Designing a nanobody against a bacterial plasmid stabilization protein

How does a binder grip a surface crowded with arginine? Each arginine offers a positive tip and a greasy stem, and at this site they lie among nonpolar side chains, a glutamate and a stretch of strand backbone. Any partner must make up for the water it displaces from these groups.

The target is a bacterial plasmid stabilization system protein: MGERRVRWTETARRDLDAIVNSIAEDSVENALAVLERLRERAESLQVAAGRGRVVPELRGLDVLQYREVIEQPWRIVYRIEADHVLVMAVRDGRRELRSLLLERLVRS

The starting binder is a 124-residue nanobody: QVQLVESGGGLVQAGGSLRLSCAASRRTFRPASMAWFRQAPGKEREFVAKINLGDGSTTYGDSVKGRFTISRDKGKNTVYLQMDSLKPEDTAVYYCAASLLDYISDGPRNFDYWGQGTQVTVSS

Modelled complex:
Amino acid sequence: MGERRVRWTETARRDLDAIVNSIAEDSVENALAVLERLRERAESLQVAAGRGRVVPELRGLDVLQYREVIEQPWRIVYRIEADHVLVMAVRDGRRELRSLLLERLVRS
Amino acid sequence: QVQLVESGGGLVQAGGSLRLSCAASRRTFRPASMAWFRQAPGKEREFVAKINLGDGSTTYGDSVKGRFTISRDKGKNTVYLQMDSLKPEDTAVYYCAASLLDYISDGPRNFDYWGQGTQVTVSS
């Protein structure tokens, strides 16, 4: 079981920007705290990245390479690569995500 | 506020060498990566080199691969760019940049902090 660094896609960066900017409208301090929580949760994937479940919305479509871990209320969606973990999306888990995840991760 | 400060720029003849340094102003600043970009007059800002501050892995732009080396002081937010076999086309303002996360792509939008730049001029 090796250690893999955690890397982020540009799409995942835009997800983070949207989350941080929305919260910062009310509190910059809270926005930065949320960013740090998300960073720490994602960086924990450096080890034991297989612990995240296959994204259920994609598993039903036989798309099995994407996994998720939760930092409530956000879902951190990632893929395990040979030498790193690639974070593909960070989304509010209370929102319907099937169409979005298909468009961004499978069809785009 | 975090500031990145470049140093080591100057005038050098073609074939020569320079070493650039970049330091972050705050000890509590903990970026995932730091990088060098450059911009020549009338051109877009070009990626030069990046180093991951966790594991030391490096990435280079095609135009500098084999001639430039990015390095770091372990445990510090200081990076260096060793530039060897310099050519007139390396003339540019060189910018240090830092990112809080380690992104797969190396576009300038992925970097959150930027230095003011240091001029490198390579004469023929």
């Amino acid at each position: 079981m090796g250690e893999r660094r955690v890397r982020w896609t540009e799409t995942a960066r835009r997800d983070l920007d949207a989350i941080v900017n929305s919260i910062a409208e009310d509190s910059v301090e809270n926005a930065l705290a949320v960013l740090e929580r998300l960073r720490e949760r994602a960086e924990s994937l450096q080890v034991a990245a297989g612990r995240g479940r296959v994204v259920p919305e994609l598993r039903g479509l036989d798309v099995l390479q994407y996994r998720e871990v939760i930092e409530q209320p956000w879902r951190i969606v990632y893929r395990i690569e040979a030498d790193h973990v690639l974070v593909m999306a960070v989304r509010d888990g209370r929102r319907e995500l099937r169409s979005l995840l298909l468009e961004r991760l499978v069809r785009s | 506020q975090v500031q990145l400060v470049e140093s080591g720029g100057g005038l050098v003849q073609a074939g020569g060498s320079l070493r650039l340094s970049c330091a972050a102003s705050r000890r509590t600043f903990r970026p995932a990566s730091m990088a060098w970009f450059r911009q020549a007059p009338g051109k877009e800002r070009e990626f030069v080199a990046k180093i991951n501050l966790g594991d030391g892995s490096t990435t280079y732009g095609d135009s500098v691969k084999g001639r430039f080396t990015i390095s770091r002081d372990k445990g510090k937010n200081t990076v260096y760019l060793q530039m060897d076999s310099l050519k007139p086309e390396d003339t540019a303002v060189y910018y240090c940049a830092a990112s809080l996360l380690d992104y797969i792509s190396d576009g300038p939008r992925n970097f959150d902090y930027w230095g003011q730049g240091t001029q490198v001029t390579v004469s023929s």

Every structure and outcome here reflects how a structure prediction model sees the interface, and none is a laboratory measurement. Each step mutates the best design so far, called the incumbent, and is judged against it. Numbering is sequential along each chain, with no antibody scheme, and residues belong to the binder unless marked as the target's. CDR1, CDR2 and CDR3 are the nanobody's binding loops.

1. Problem: What do L101I and D102Q, neighbours in CDR3, do to the starting design? Solution: They are predicted to be strongly deleterious. L101 rests against target W8 and R39, while D102 forms a salt bridge with target R7 and a backbone hydrogen bond with target W8. The variant cannot be placed reliably, so either the altered branching or the lost charge could be responsible.

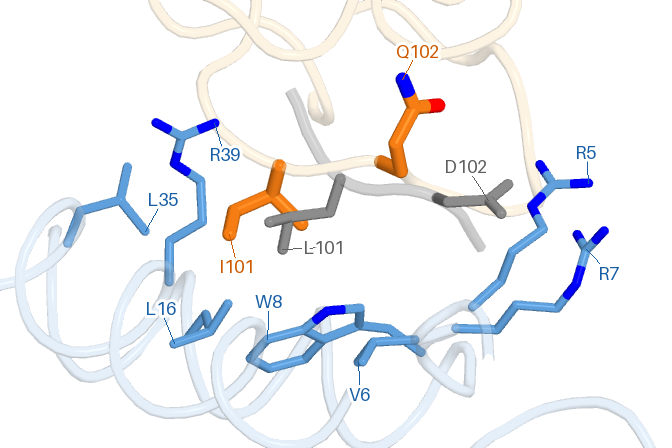
L101I and D102Q near target R7, W8 and R39, with old side chains gray, new ones orange and target residues blue. The close-ups each come from a single predicted structure, whose polar contacts are dashed; the description keeps to bonds found in a majority of the models.

2. Problem: How do L100T and Y103A in CDR3 fare? Solution: The pair is predicted to be neutral, and the incumbent stays. A103 keeps the backbone hydrogen bond to target R7 but gives up the ring's packing against target W8 and R13. T100 packs against and hydrogen-bonds to target R39, which leucine only grazes, while R30 loses its backbone bond to that arginine. Gains and losses may cancel.

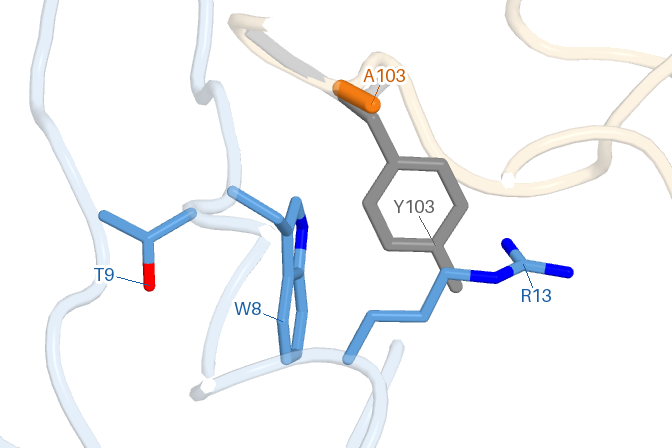
Y103A beside target W8, T9 and R13.

3. Problem: What follows from I104L and S105I in CDR3? Solution: The variant scores below the incumbent. I104 lies against target R7 and L86 and pairs its backbone with target W8, whereas S105 only brushes target E10. The new binding geometry is uncertain. Isoleucine's shape may suit this strand-like pairing better than leucine's, but the two mutations are not separated.

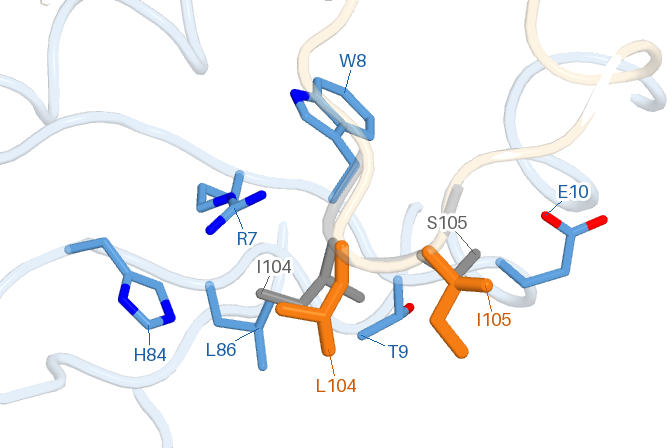
I104L and S105I with target R7, W8, E10 and L86.

4. Problem: What does D102I do alone in CDR3? Solution: Predicted affinity is far lower. Isoleucine cannot reproduce the aspartate's salt bridge to target R7, and no dependable arrangement of the complex emerges. This single mutation shows that position 102 matters in its own right, probably because a carboxylate suits the nearby positive charge.

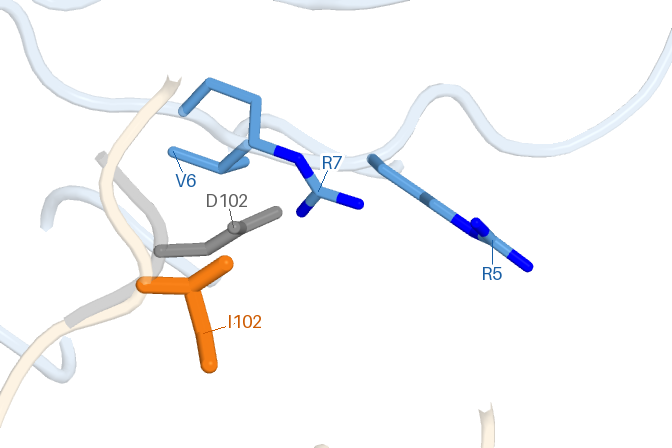
D102I facing target R5, V6 and R7.

5. Problem: How does S33D in CDR1 combine with G107S in CDR3? Solution: The modelled interface improves, and both mutations enter the incumbent. Position 33 has no lasting target contact before or after, and S107 just reaches target E10. Elsewhere, N52 and D102 gain packing against target R5 and R7 respectively, while I104 loses target L86. Extra negative charge or a shifted loop may help, but the direct contacts do not explain the gain.

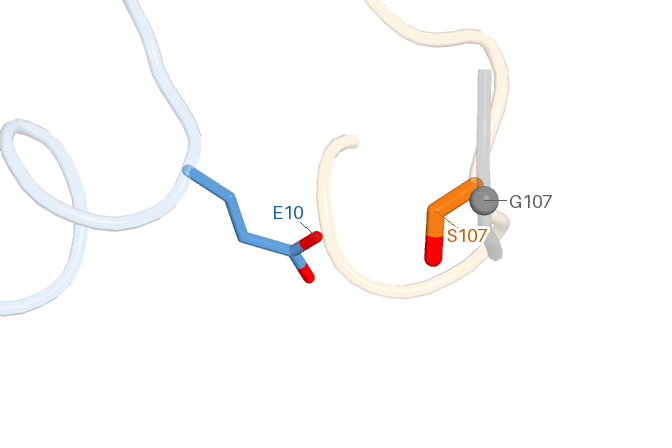
G107S next to target E10.

6. Problem: What is the effect of K50W in CDR2? Solution: It is predicted to destabilize the complex severely. K50 sits near target R7, an apparently unfavorable pairing of like charges, yet the tryptophan variant finds no convincing fit. The indole may be too bulky, or lysine may support the binder's own loops.

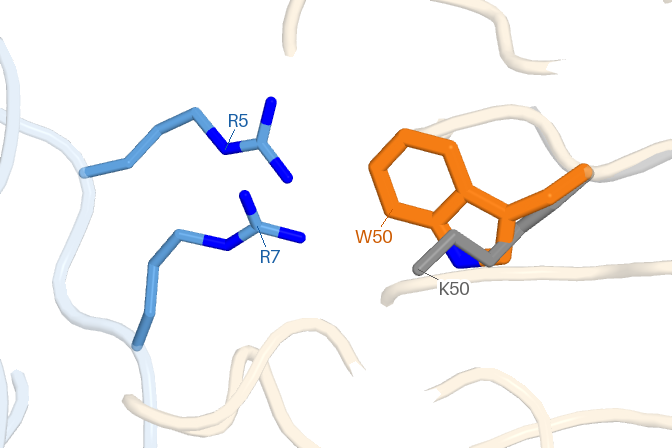
K50W laid onto the earlier design's pose, near target R5 and R7.

7. Problem: Where do L100F and D102L in CDR3 leave the design? Solution: It scores far below the incumbent. L100 has only marginal contact with target R39, but D102 now forms salt bridges with both target R5 and R7. The variant's contacts are unresolved. Losing the carboxylate is the likelier cause, given step 4, though phenylalanine may contribute.

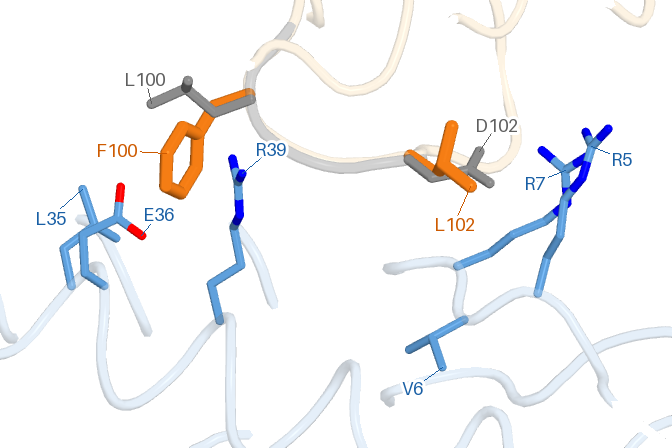
D102L and L100F with target R5, R7, L35 and R39.

8. Problem: What happens with R30E in CDR1 and D102N in CDR3? Solution: The modelled interface deteriorates sharply. N102 retains the backbone bond to target W8, but a hydrogen bond to target R7 replaces the salt bridges. E30 loses the backbone bond to target R39, N52 leaves target R5, and F29 gains contact with target E36. Asparagine nearly matches aspartate in shape, which suggests that charge matters at 102, although R30E may share the cost.

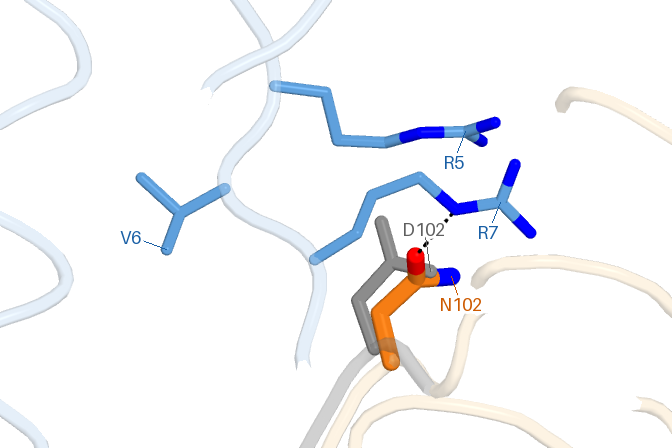
D102N alongside target R5, V6 and R7.

9. Problem: What comes of D55T in CDR2 with L100K in CDR3? Solution: Predicted affinity is higher, and both mutations are carried forward. Position 55 trades a salt bridge with target R5 for packing against it, and the light contact at 100 moves from target R39 to target L35. I104 regains target L86, while R30 loses its bond to target R39. The lost bridge may be affordable because D102 also pairs with target R5.

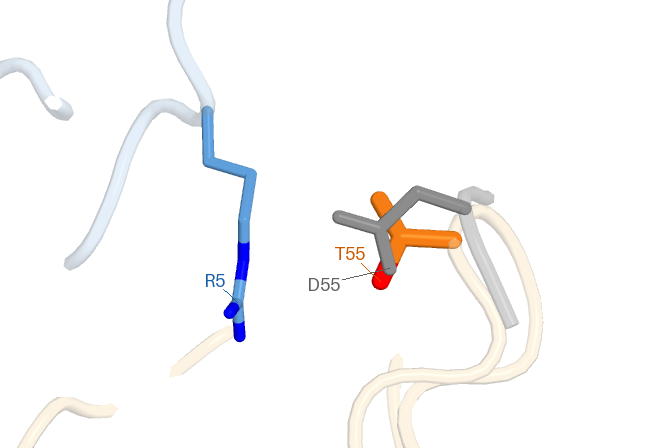
D55T beside target R5.

10. Problem: How does CDR3 respond to D102E and Y103W? Solution: Together they are predicted to be highly deleterious. In the incumbent, D102 bridges target R5 and R7, and Y103 lies against target W8 and R13. The variant has no trustworthy placement despite keeping an acid and an aromatic ring. Both replacements are larger, so one or both may exceed the available room.

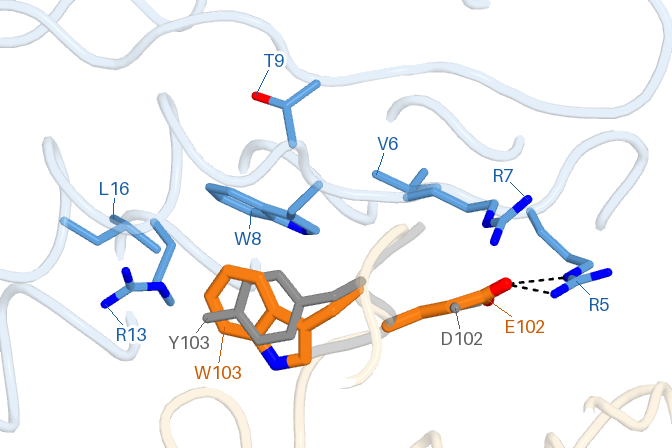
D102E and Y103W among target R5, R7, W8 and R13.

11. Problem: What do D102M and R109S in CDR3 bring? Solution: Predicted affinity is much lower. R109 only skims target R13, whereas D102 holds the salt bridges to target R5 and R7, which uncharged methionine cannot make. The new contacts cannot be read with confidence, but the result fits the earlier replacements of D102.

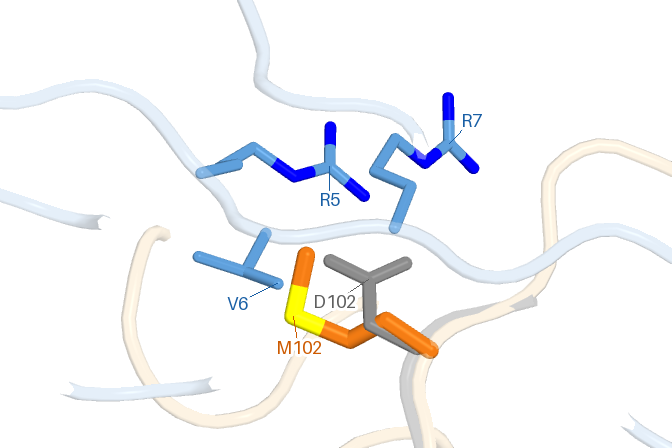
D102M overlaid on the earlier design's pose, with target R5, V6 and R7.

12. Problem: How does a variant with I104D and N110F in CDR3 compare? Solution: It scores far below the incumbent. I104 supplies nonpolar contact with target R7 and L86, while N110 lightly meets target E10 and R13. The variant settles into no clear position. A charge beside target L86 would plausibly be costly to bury, though the phenylalanine could also interfere.

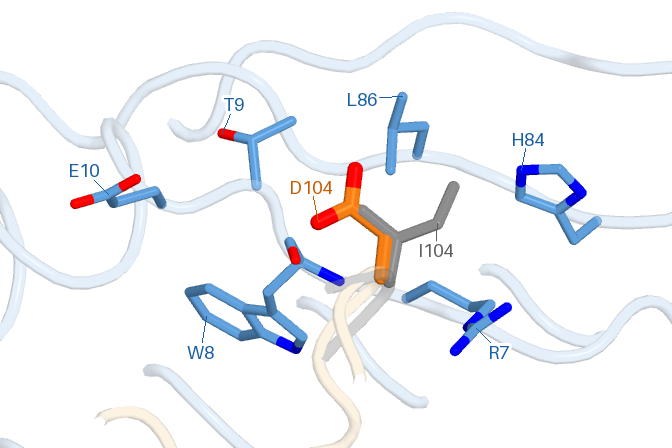
I104D near target R7, W8, T9 and L86.

13. Problem: What results from N110Y and D112P, late in CDR3? Solution: The pair is predicted to destabilize the complex greatly. N110 hardly engages target E10 and R13, and D112 has no persistent target contact, so lost contacts explain little. The variant's placement is unreliable. Proline may distort the loop, or tyrosine may crowd the interface.

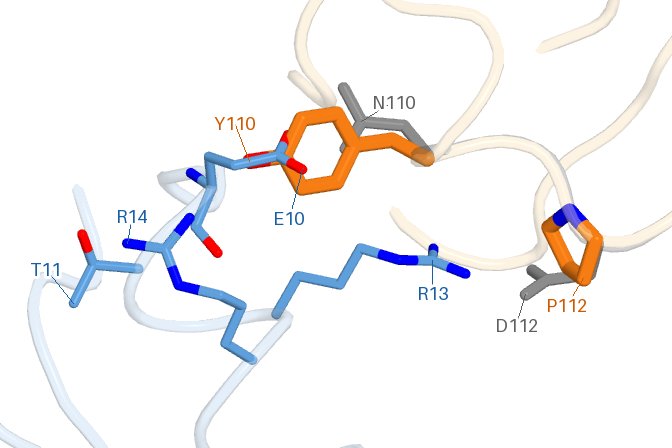
N110Y and D112P superimposed on the earlier design's pose, near target E10, R13 and R14.

14. Problem: What does R109N do by itself in CDR3? Solution: Predicted affinity is about the same, and the mutation is not kept. Arginine and asparagine both make only glancing contact with target R13, and N52 loses its packing against target R5 without evident cost. Position 109 seems to contribute little in this incumbent.

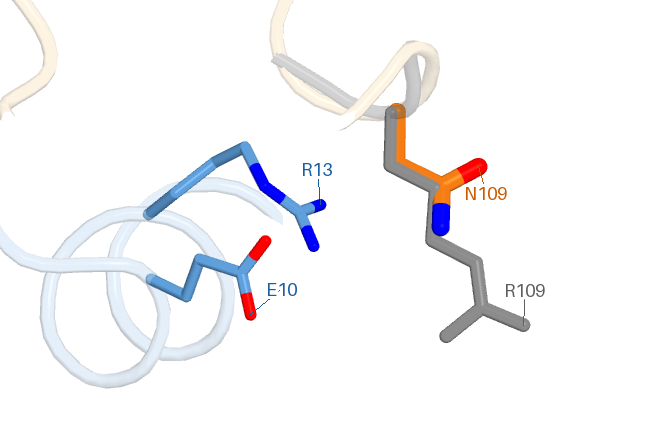
R109N with target E10 and R13.

15. Problem: How do N52T in CDR2 and Y103R in CDR3 affect the complex? Solution: The modelled interface deteriorates badly. N52 rests against target R5, and Y103 against target W8 and R13, but the variant's contacts are uncertain. Because alanine at 103 is tolerated in step 2, repulsion from target R13 seems likelier than loss of the ring alone. An effect of N52T remains possible.

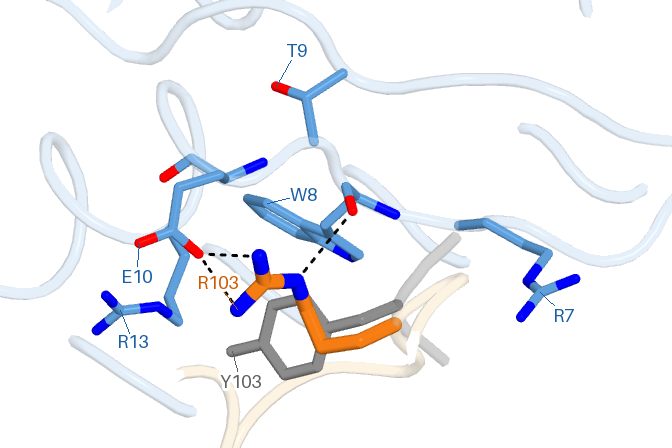
Y103R near target R7, W8 and R13.

16. Problem: What if K100L and S107G restore two starting residues in CDR3? Solution: The reversal is predicted to be deleterious. The faint contacts of K100 with target L35 and S107 with target E10 disappear, while L100 and R30 each gain a backbone hydrogen bond to target R39. These contacts do not account for the decline, and added hydrogen bonds evidently need not mean a better design.

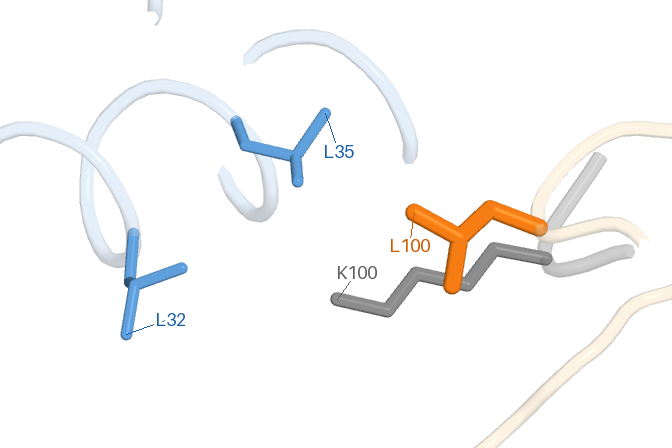
K100L beside target L32 and L35.

17. Problem: What is the effect of N110L alone in CDR3? Solution: It is predicted to be beneficial and joins the incumbent. Leucine packs against target E10 and R13, which asparagine only brushes. R109 also gains a salt bridge with target E10, though it approaches the like charge of target R14. Leucine probably suits the aliphatic stems of these charged residues. The aromatics of steps 12 and 13 may be too large, or their partner mutations may be at fault.

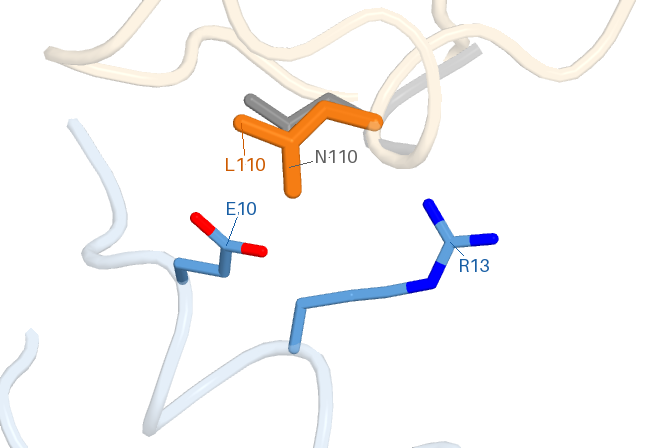
N110L next to target E10 and R13.

18. Problem: How do the reversions T55D in CDR2 and S107G in CDR3 fare? Solution: They are predicted to be neutral, so T55 and S107 stay. D55 keeps the packing against target R5 and restores the salt bridge, while G107 drops the slight contact with target E10. Unless these effects cancel, this hints that K100 accounts for the differences in steps 9 and 16.

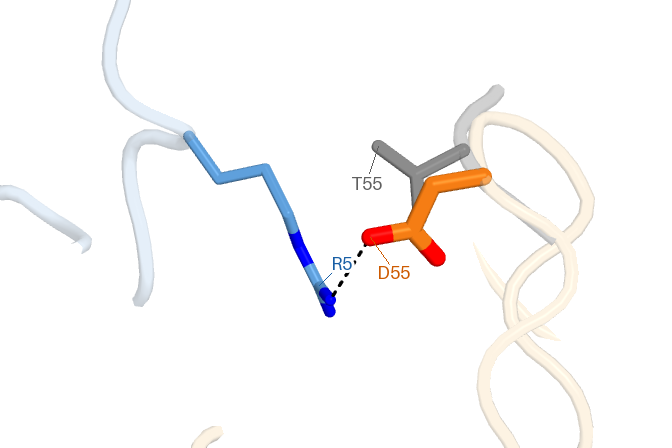
T55D facing target R5.

19. Problem: What does L101G do in CDR3? Solution: It is predicted to be severely deleterious. Glycine removes the side chain that nestles against target W8 and R39, and the binder can no longer be positioned with confidence. Lost nonpolar contact and greater flexibility next to D102 are both plausible causes.

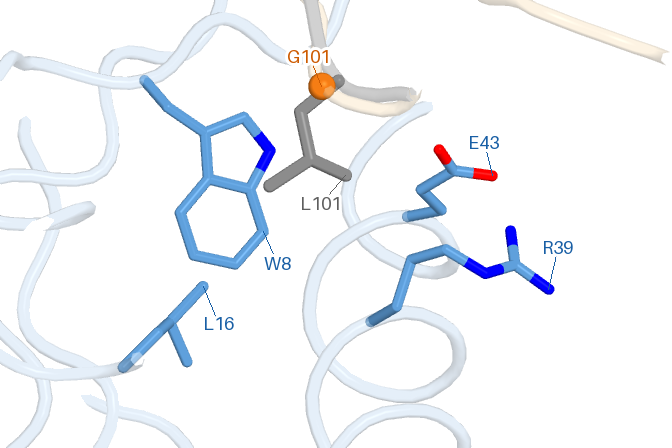
L101G laid onto the earlier design's pose, with target W8, L16, R39 and E43.

The best design is the incumbent from step 17, which carries S33D, D55T, L100K, G107S and N110L. It scores far above the start, and its interface is predicted with confidence.

Its sequence is: QVQLVESGGGLVQAGGSLRLSCAASRRTFRPADMAWFRQAPGKEREFVAKINLGTGSTTYGDSVKGRFTISRDKGKNTVYLQMDSLKPEDTAVYYCAASKLDYISDSPRLFDYWGQGTQVTVSS

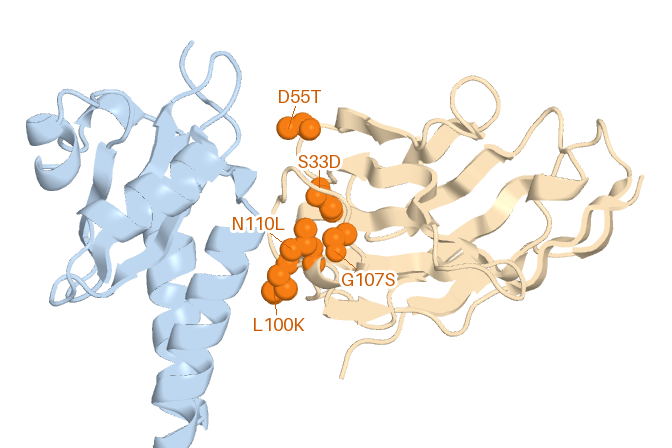
The whole final complex, with the target pale blue, the binder pale orange and side chains that differ from the start as orange spheres.

The predictions favor a binder built around CDR3 positions 101 to 104, where the backbones of D102 and I104 hydrogen-bond to that of target W8. Leucine at 101 covers target W8 and R39, aspartate at 102 pairs with target R5 and R7, and isoleucine at 104 lies against target R7, T9 and L86. Tyrosine at 103 meets target W8 and R13, although alanine is tolerated alongside L100T.

Around this core, the predictions favor leucine at 110 against target E10 and R13, which in the final model also form salt bridges with R109 and D112 respectively. Small polar side chains at 52, 55 and 57 engage target R5, with either threonine or aspartate apparently acceptable at 55. D33, K100 and S107 are worth keeping, though none is tested alone.

The clearest things to avoid are replacing D102, stripping the side chain from 101 and putting tryptophan at 50. Paired mutations also caution against arginine or tryptophan at 103, leucine or aspartate at 104, aromatics at 110 and proline at 112. On this arginine-rich surface, the predictions favor a precisely placed short acid flanked by well-fitting nonpolar side chains.